Target, a TIGR03618 family F420-dependent PPOX class oxidoreductase from Actinomycetota: MTDAEIAEFLAPPRNLQVATINRDGTPHLVTMYYAVIDDRIAFWTYRKSQKVLNLRRDPRITVLVEDGTAYGELRGVQMAGRAILSDDHEAVMDVGKRLFVRYFGDLDDAAMAGVEASGAKRVAITVEPDRVVSWDHRKLGGTY

Starting design, a 63-residue minibinder: MIKGEKIKKAEEALKELQKFKKEFLEESAKEDDKSDDEGEFYETMMAIHEIRTAIREYIASLQ

Here is the predicted structure of the unmutated complex.
Amino acid sequence: MTDAEIAEFLAPPRNLQVATINRDGTPHLVTMYYAVIDDRIAFWTYRKSQKVLNLRRDPRITVLVEDGTAYGELRGVQMAGRAILSDDHEAVMDVGKRLFVRYFGDLDDAAMAGVEASGAKRVAITVEPDRVVSWDHRKLGGTY
Amino acid sequence: MIKGEKIKKAEEALKELQKFKKEFLEESAKEDDKSDDEGEFYETMMAIHEIRTAIREYIASLQ
């Protein structure tokens, strides 16, 4: 994919697979929701979670967004790089609000209160990619 | 059931869904913050969103 095709692929809400490095060198892998902020993948997560403990020790992160079930329709973007963690309240709240609108459709008073309460327990994570790999099997011209 | 009654019943369902959303978000704010598995929260919030969208589309289809 081109940079523009990658941006278009990431724009709708999808699942983000997040890999971090455990103390023993094994991968820790979880599914997260994400926002795109200034062309970078961002998410928020509990400050005390294992992925945050991993990233504070070793900031290397790999993320994957993919879709499709038929081989000829598989698409994906993998980014390997470094995580930037922010405890800044406004940065955390910005990510949380974006996620609620993006995945849950609105930011009414109940949702806003939920974002504020949850945000107090969370850290914002931005992915700075060193390498980007993408594929789009729809360019292969059909079924297999 | 006539169109006006269908709309009224669907609007009542939206109100009950909003009450559930509010209660769920309030209870979720009290949970342990060590988990890497946020799946139940996201599944429930996504389900609420999808149900609301479907009810709103149904109401729109009657107008």

All structures and binding changes described here were computed, and none was measured in the laboratory.

The binder met the target with two helices and the loop between them. Helix 1 lay against target F100, D106, D108, A110 and K121. The loop reached target H28, T45, Y46, K48 to K51, K121 and R122, while helix 2 covered the target's aromatic Y33, F100, Y103 and F104. Each step made one or more swaps in the binder, starting from the best design so far, the incumbent.

## Step 1: L25H

Next to the incumbent, the starting design, the L25H variant was predicted to bind worse. L25, in helix 1, had packed on target F100 and A110, whereas the variant could not be placed reliably. A polar imidazole probably suited this nonpolar patch less well than leucine.

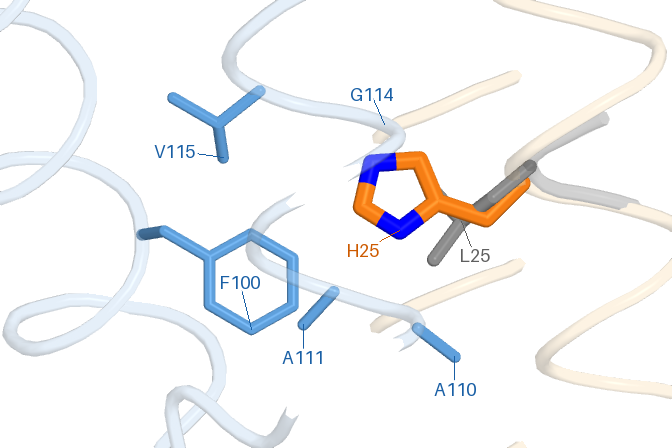
L25H near target F100 and A110, with the old side chain in gray, the new one in orange and target residues in blue. Each close-up shows one of several predicted models, with close polar atoms joined by dashes; the text goes by what most predictions agree on, which may be fewer bonds.

## Step 2: D33Y/E38L

Relative to the incumbent, D33Y/E38L gave an equivalent binder in the prediction, and it was not adopted. In the binder's loop, D33 had rested on target Y46, and E38 had touched Y46, hydrogen-bonded to T45 and formed a salt bridge with R122. Leucine can make neither polar interaction, but the variant's pose was uncertain and the tie went unexplained.

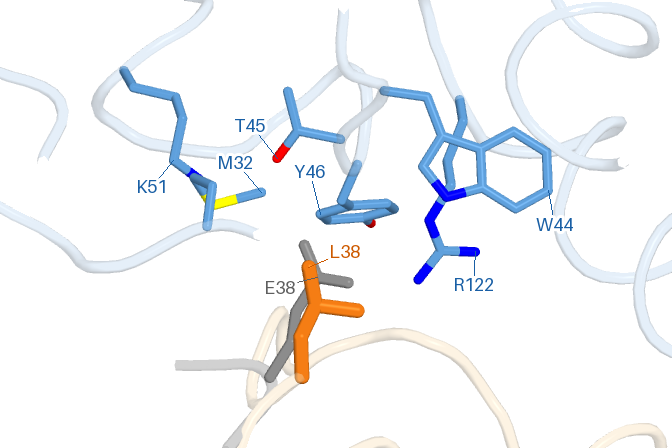
E38L among target T45, Y46 and R122.

## Step 3: S28H/K34Q

The S28H/K34Q variant appeared, by computation, to bind far more strongly and became the incumbent. Binder S28, in helix 1, had lacked a steady contact, whereas histidine there hydrogen-bonded to target Y46. In the loop, Q34 kept the lysine's contact with target K48 and added Y46. Elsewhere, binder D36 gained packing on K51 and binder H49 on G105, while the D33–Y46 contact and the E38–T45 hydrogen bond were lost.

Histidine's longer reach and the removal of a positive charge beside K48 may both have helped, but neither swap was tested alone.

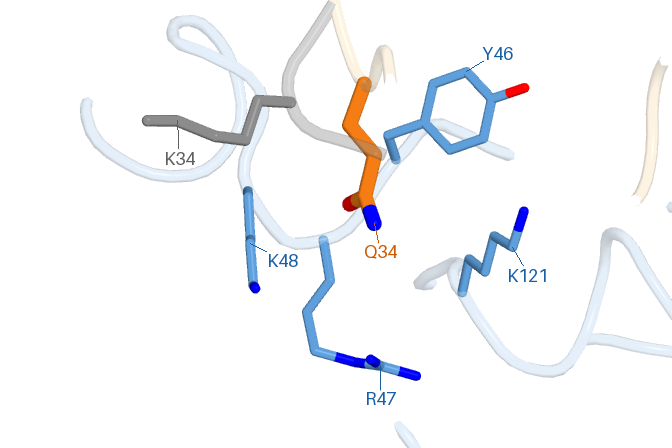
K34Q beside target Y46 and K48.

## Step 4: Y42R

The predicted effect of Y42R was, in short, much worse binding. Y42, in helix 2, had packed on target Y33 and F104, and no dependable pose emerged with arginine. A flexible, charged side chain was probably a poor substitute for a ring in this aromatic cluster.

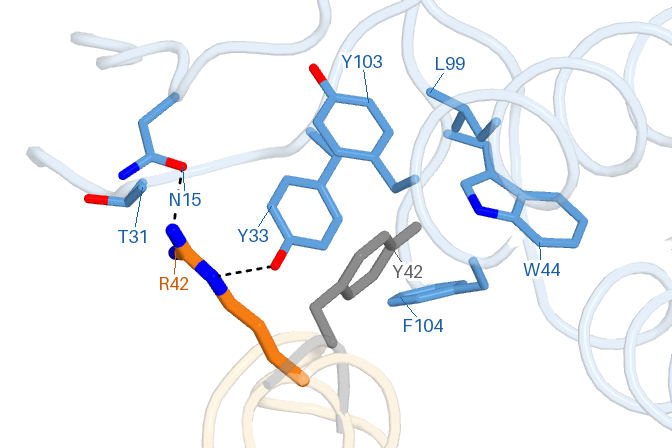
Y42R facing target Y33, Y103 and F104.

## Step 5: H28F/D36N

Carrying H28F/D36N, the binder was severely impaired in predicted binding, and its position was unresolved. Binder H28 had hydrogen-bonded to target Y46, which phenylalanine cannot do. Loop residue D36 had nestled against target H28, V30 and S49 to K51, hydrogen-bonding to H28 and the backbone of Q50 and K51, and pairing with the charge of K51. Asparagine would forfeit that salt bridge. Either loss could have been responsible.

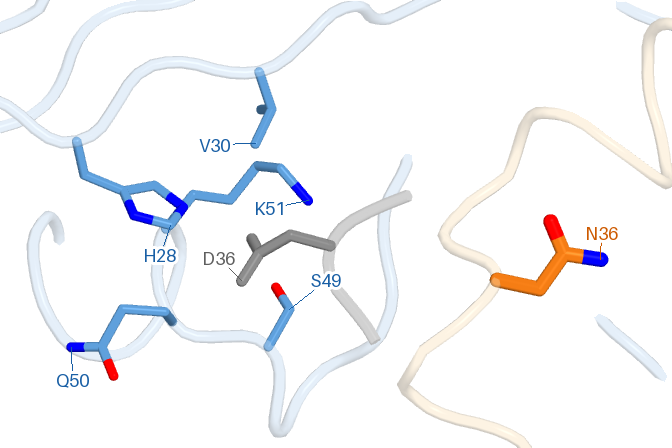
D36N beside target H28, S49, Q50 and K51.

## Step 6: Q18L

Against the incumbent, Q18L was predicted to leave a much poorer binder, with no well-defined pose. Q18, in helix 1, had hydrogen-bonded to target D108. Leucine would offer that carboxylate no donor, which may explain the decline.

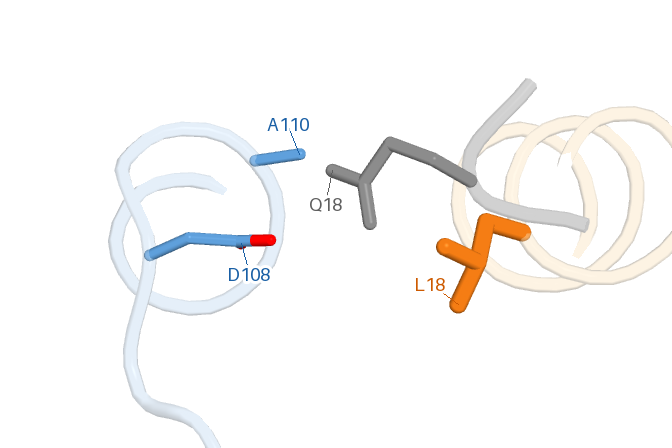
Q18L near target D108 and A110.

## Step 7: L25Y

Next to the incumbent, the L25Y variant bound far worse in the model. Leucine's packing on target F100 and A110 gave way to an uncertain placement. Together with L25H, this suggested that the patch preferred a compact aliphatic side chain to a ring bearing polar atoms.

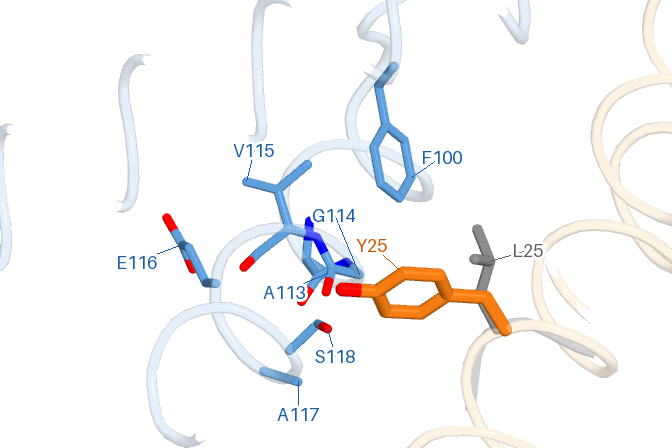
L25Y near target F100 and A113 to S118.

## Step 8: I2T

I2T made a better predicted binder than the incumbent and was carried forward. Neither residue at this position, near the binder's N-terminus, touched the target steadily. Binder D33 gained packing on target Y46 and K121, while binder Q34 lost Y46. These distant shifts did not clearly explain the improvement.

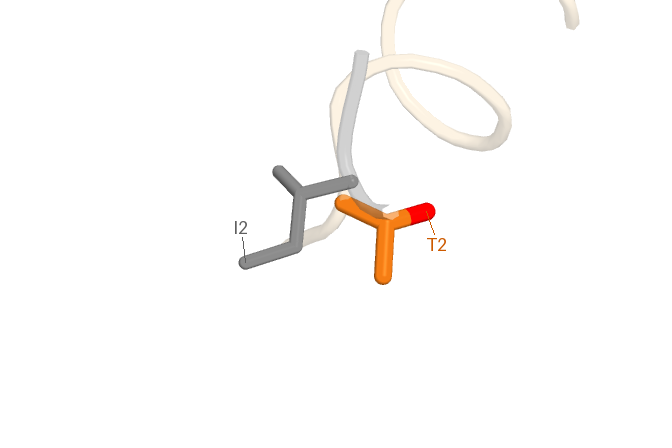
I2T, with no target residue close enough to be drawn.

## Step 9: D33W

The D33W variant was expected to bind far less strongly than the incumbent. Loop residue D33 had lain against target Y46 and K121, and the tryptophan variant found no convincing pose. Added bulk and lost negative charge near target lysines were plausible causes, although tyrosine here had accompanied a tie in step 2, alongside E38L and in an earlier design.

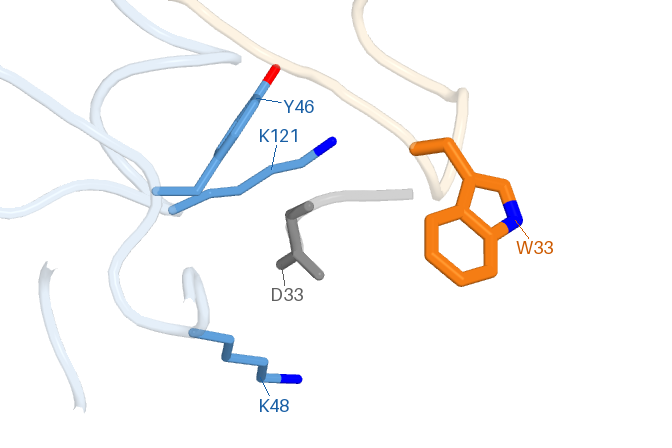
D33W among target Y46, K48 and K121.

## Step 10: L25D/D32F

In the prediction, L25D/D32F was much worse, and the complex was poorly defined. Binder L25 had packed on target F100 and A110, while loop residue D32 had only grazed Y46. A carboxylate on the nonpolar patch was a likely liability, consistent with the earlier swaps at position 25, but D32F may also have contributed.

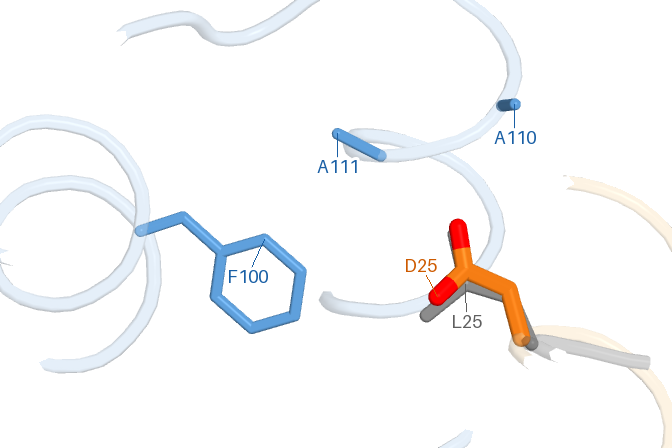
L25D near target F100, A110 and A111.

## Step 11: G39T

Carrying G39T, the binder improved in predicted binding and became the incumbent. G39, early in helix 2, had brushed target Y33, and threonine lightly touched both T31 and Y33. It may have filled a small gap or stiffened the backbone, though such faint contacts left the cause open.

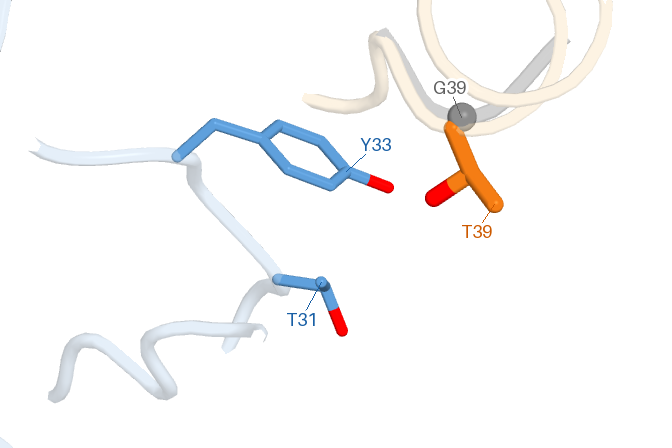
G39T beside target T31 and Y33.

## Step 12: F41L

Against the incumbent, F41L was predicted to leave a poorer binder. F41, in helix 2, had packed on target F100 and F104, whereas leucine only skimmed F104. Binder L25 also lost its contact with A110. The smaller side chain apparently could not span the two target rings.

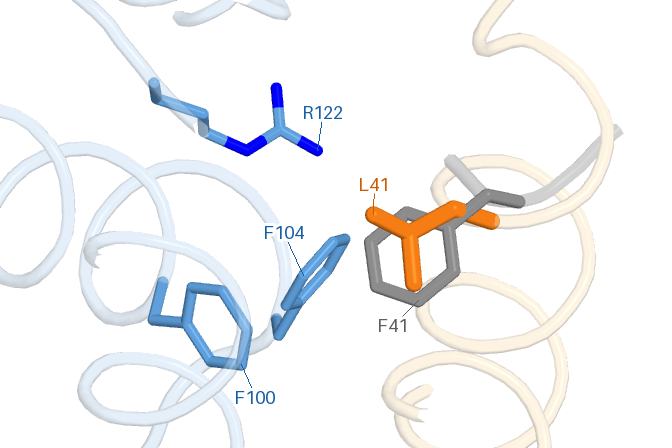
F41L near target F100 and F104.

## Step 13: E31R/E38D

Next to the incumbent, the E31R/E38D variant was computed to bind far worse. Of these loop residues, E31 had by then only glanced off target K121, and R31 hydrogen-bonded to it through the backbone. E38 had formed a salt bridge with target R122, whereas D38 made no steady contact. Binder H28 also lost its hydrogen bond to Y46, D33 its packing on K48, and D36 its hydrogen bond to the K51 backbone.

Aspartate was probably too short to reach R122, but an arginine added near target lysines could also have disturbed the loop.

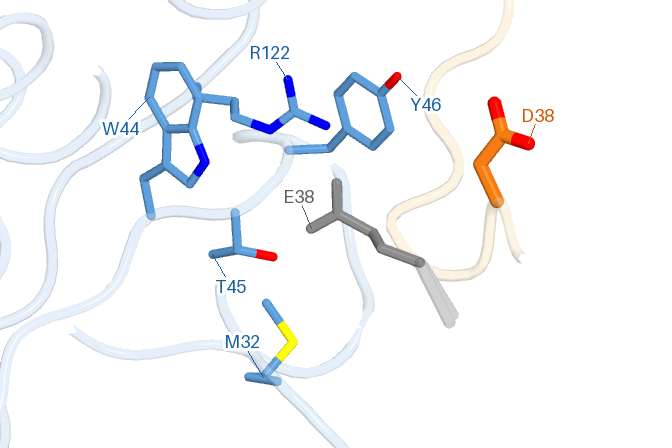
E38D near target T45, Y46 and R122.

## Step 14: E38I/R52H

Relative to the incumbent, E38I/R52H gave a far poorer predicted binder that could not be positioned with confidence. Isoleucine could not reproduce the salt bridge from binder E38 to target R122. In helix 2, R52 had hydrogen-bonded to the backbone of target F104 and paired with D106, a role ill suited to the shorter, mostly neutral histidine. The effects were not separable, and step 2 cautioned against blaming position 38 alone.

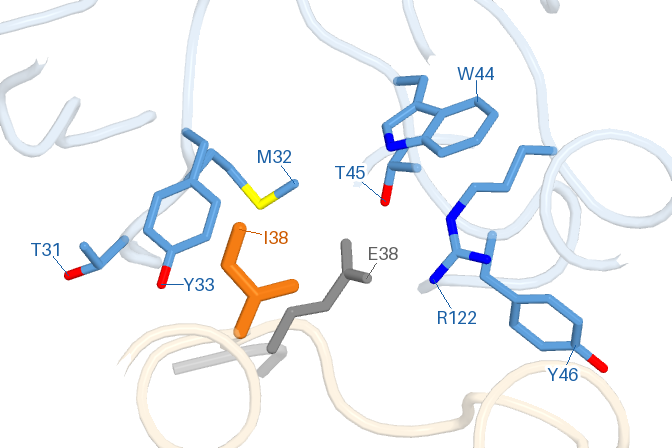
E38I among target T45, Y46 and R122.

## Step 15: Y42F

The Y42F variant appeared in the model to bind less strongly than the incumbent. Phenylalanine packed on target Y33, Y103 and F104 just as tyrosine had, so the contacts did not account for the difference. The hydroxyl seemed to contribute something beyond the ring, although no hydrogen bond was identified.

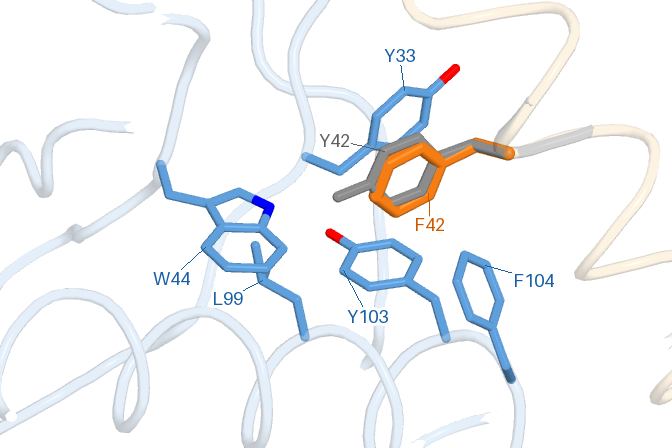
Y42F facing target Y33, Y103 and F104.

## Step 16: D33N

The predicted outcome of D33N was, in a word, worse. Loop residue D33 had by then packed on target Y46, K48 and K121 and formed a salt bridge with K48, while asparagine retained only Y46. Since the two side chains are similar in size, the negative charge probably held this loop against the lysines.

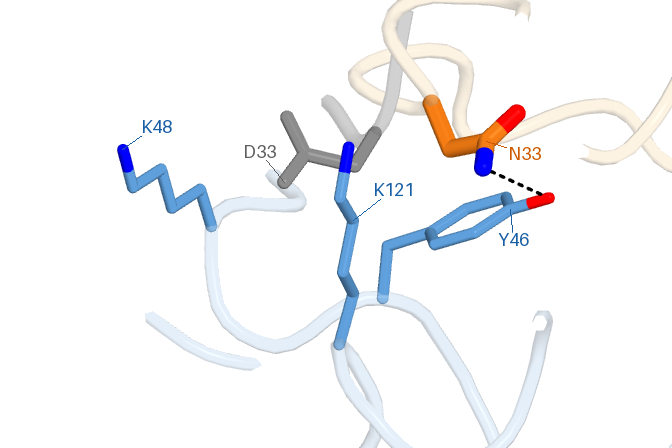
D33N among target Y46, K48 and K121.

## Final design and site preferences

The best design overall carried I2T/S28H/K34Q/G39T. Its modelled interface was confident, and it was predicted to bind far better than the starting design.

Final sequence: MTKGEKIKKAEEALKELQKFKKEFLEEHAKEDDQSDDETEFYETMMAIHEIRTAIREYIASLQ

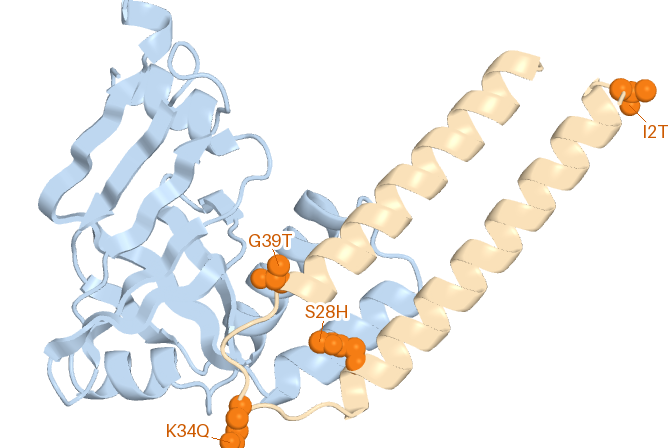
The whole final complex, with the target in pale blue, the binder in pale orange and side chains that differ from the start as orange spheres.

The predictions favored a nonpolar core of binder L25, F41 and Y42 against target F100, F104, Y33, Y103 and A110. Position 25 did best with leucine, 41 with the larger aromatic phenylalanine, and 42 with a complete tyrosine. Binder M45, M46 and H49 also packed on F104 but were not varied.

Around that core, they favored complementary polar groups. Single swaps supported a hydrogen-bond donor at binder position 18 for target D108 and an aspartate at 33 for K48. Binder D36 against target K51, E38 against R122, R52 against D106, and H28 with Q34 near Y46 and K48 had support only from paired swaps, while the salt bridges from binder K21 to D106 and D108 were untested. Threonine was favored at 2 and 39, for unclear reasons.

The predictions argued against polar or charged side chains in the core, a smaller residue at 41, tryptophan or asparagine at 33, and leucine at 18. More tentatively, they disfavored neutralizing or shortening the acidic loop side chains that faced the target's lysines and arginine.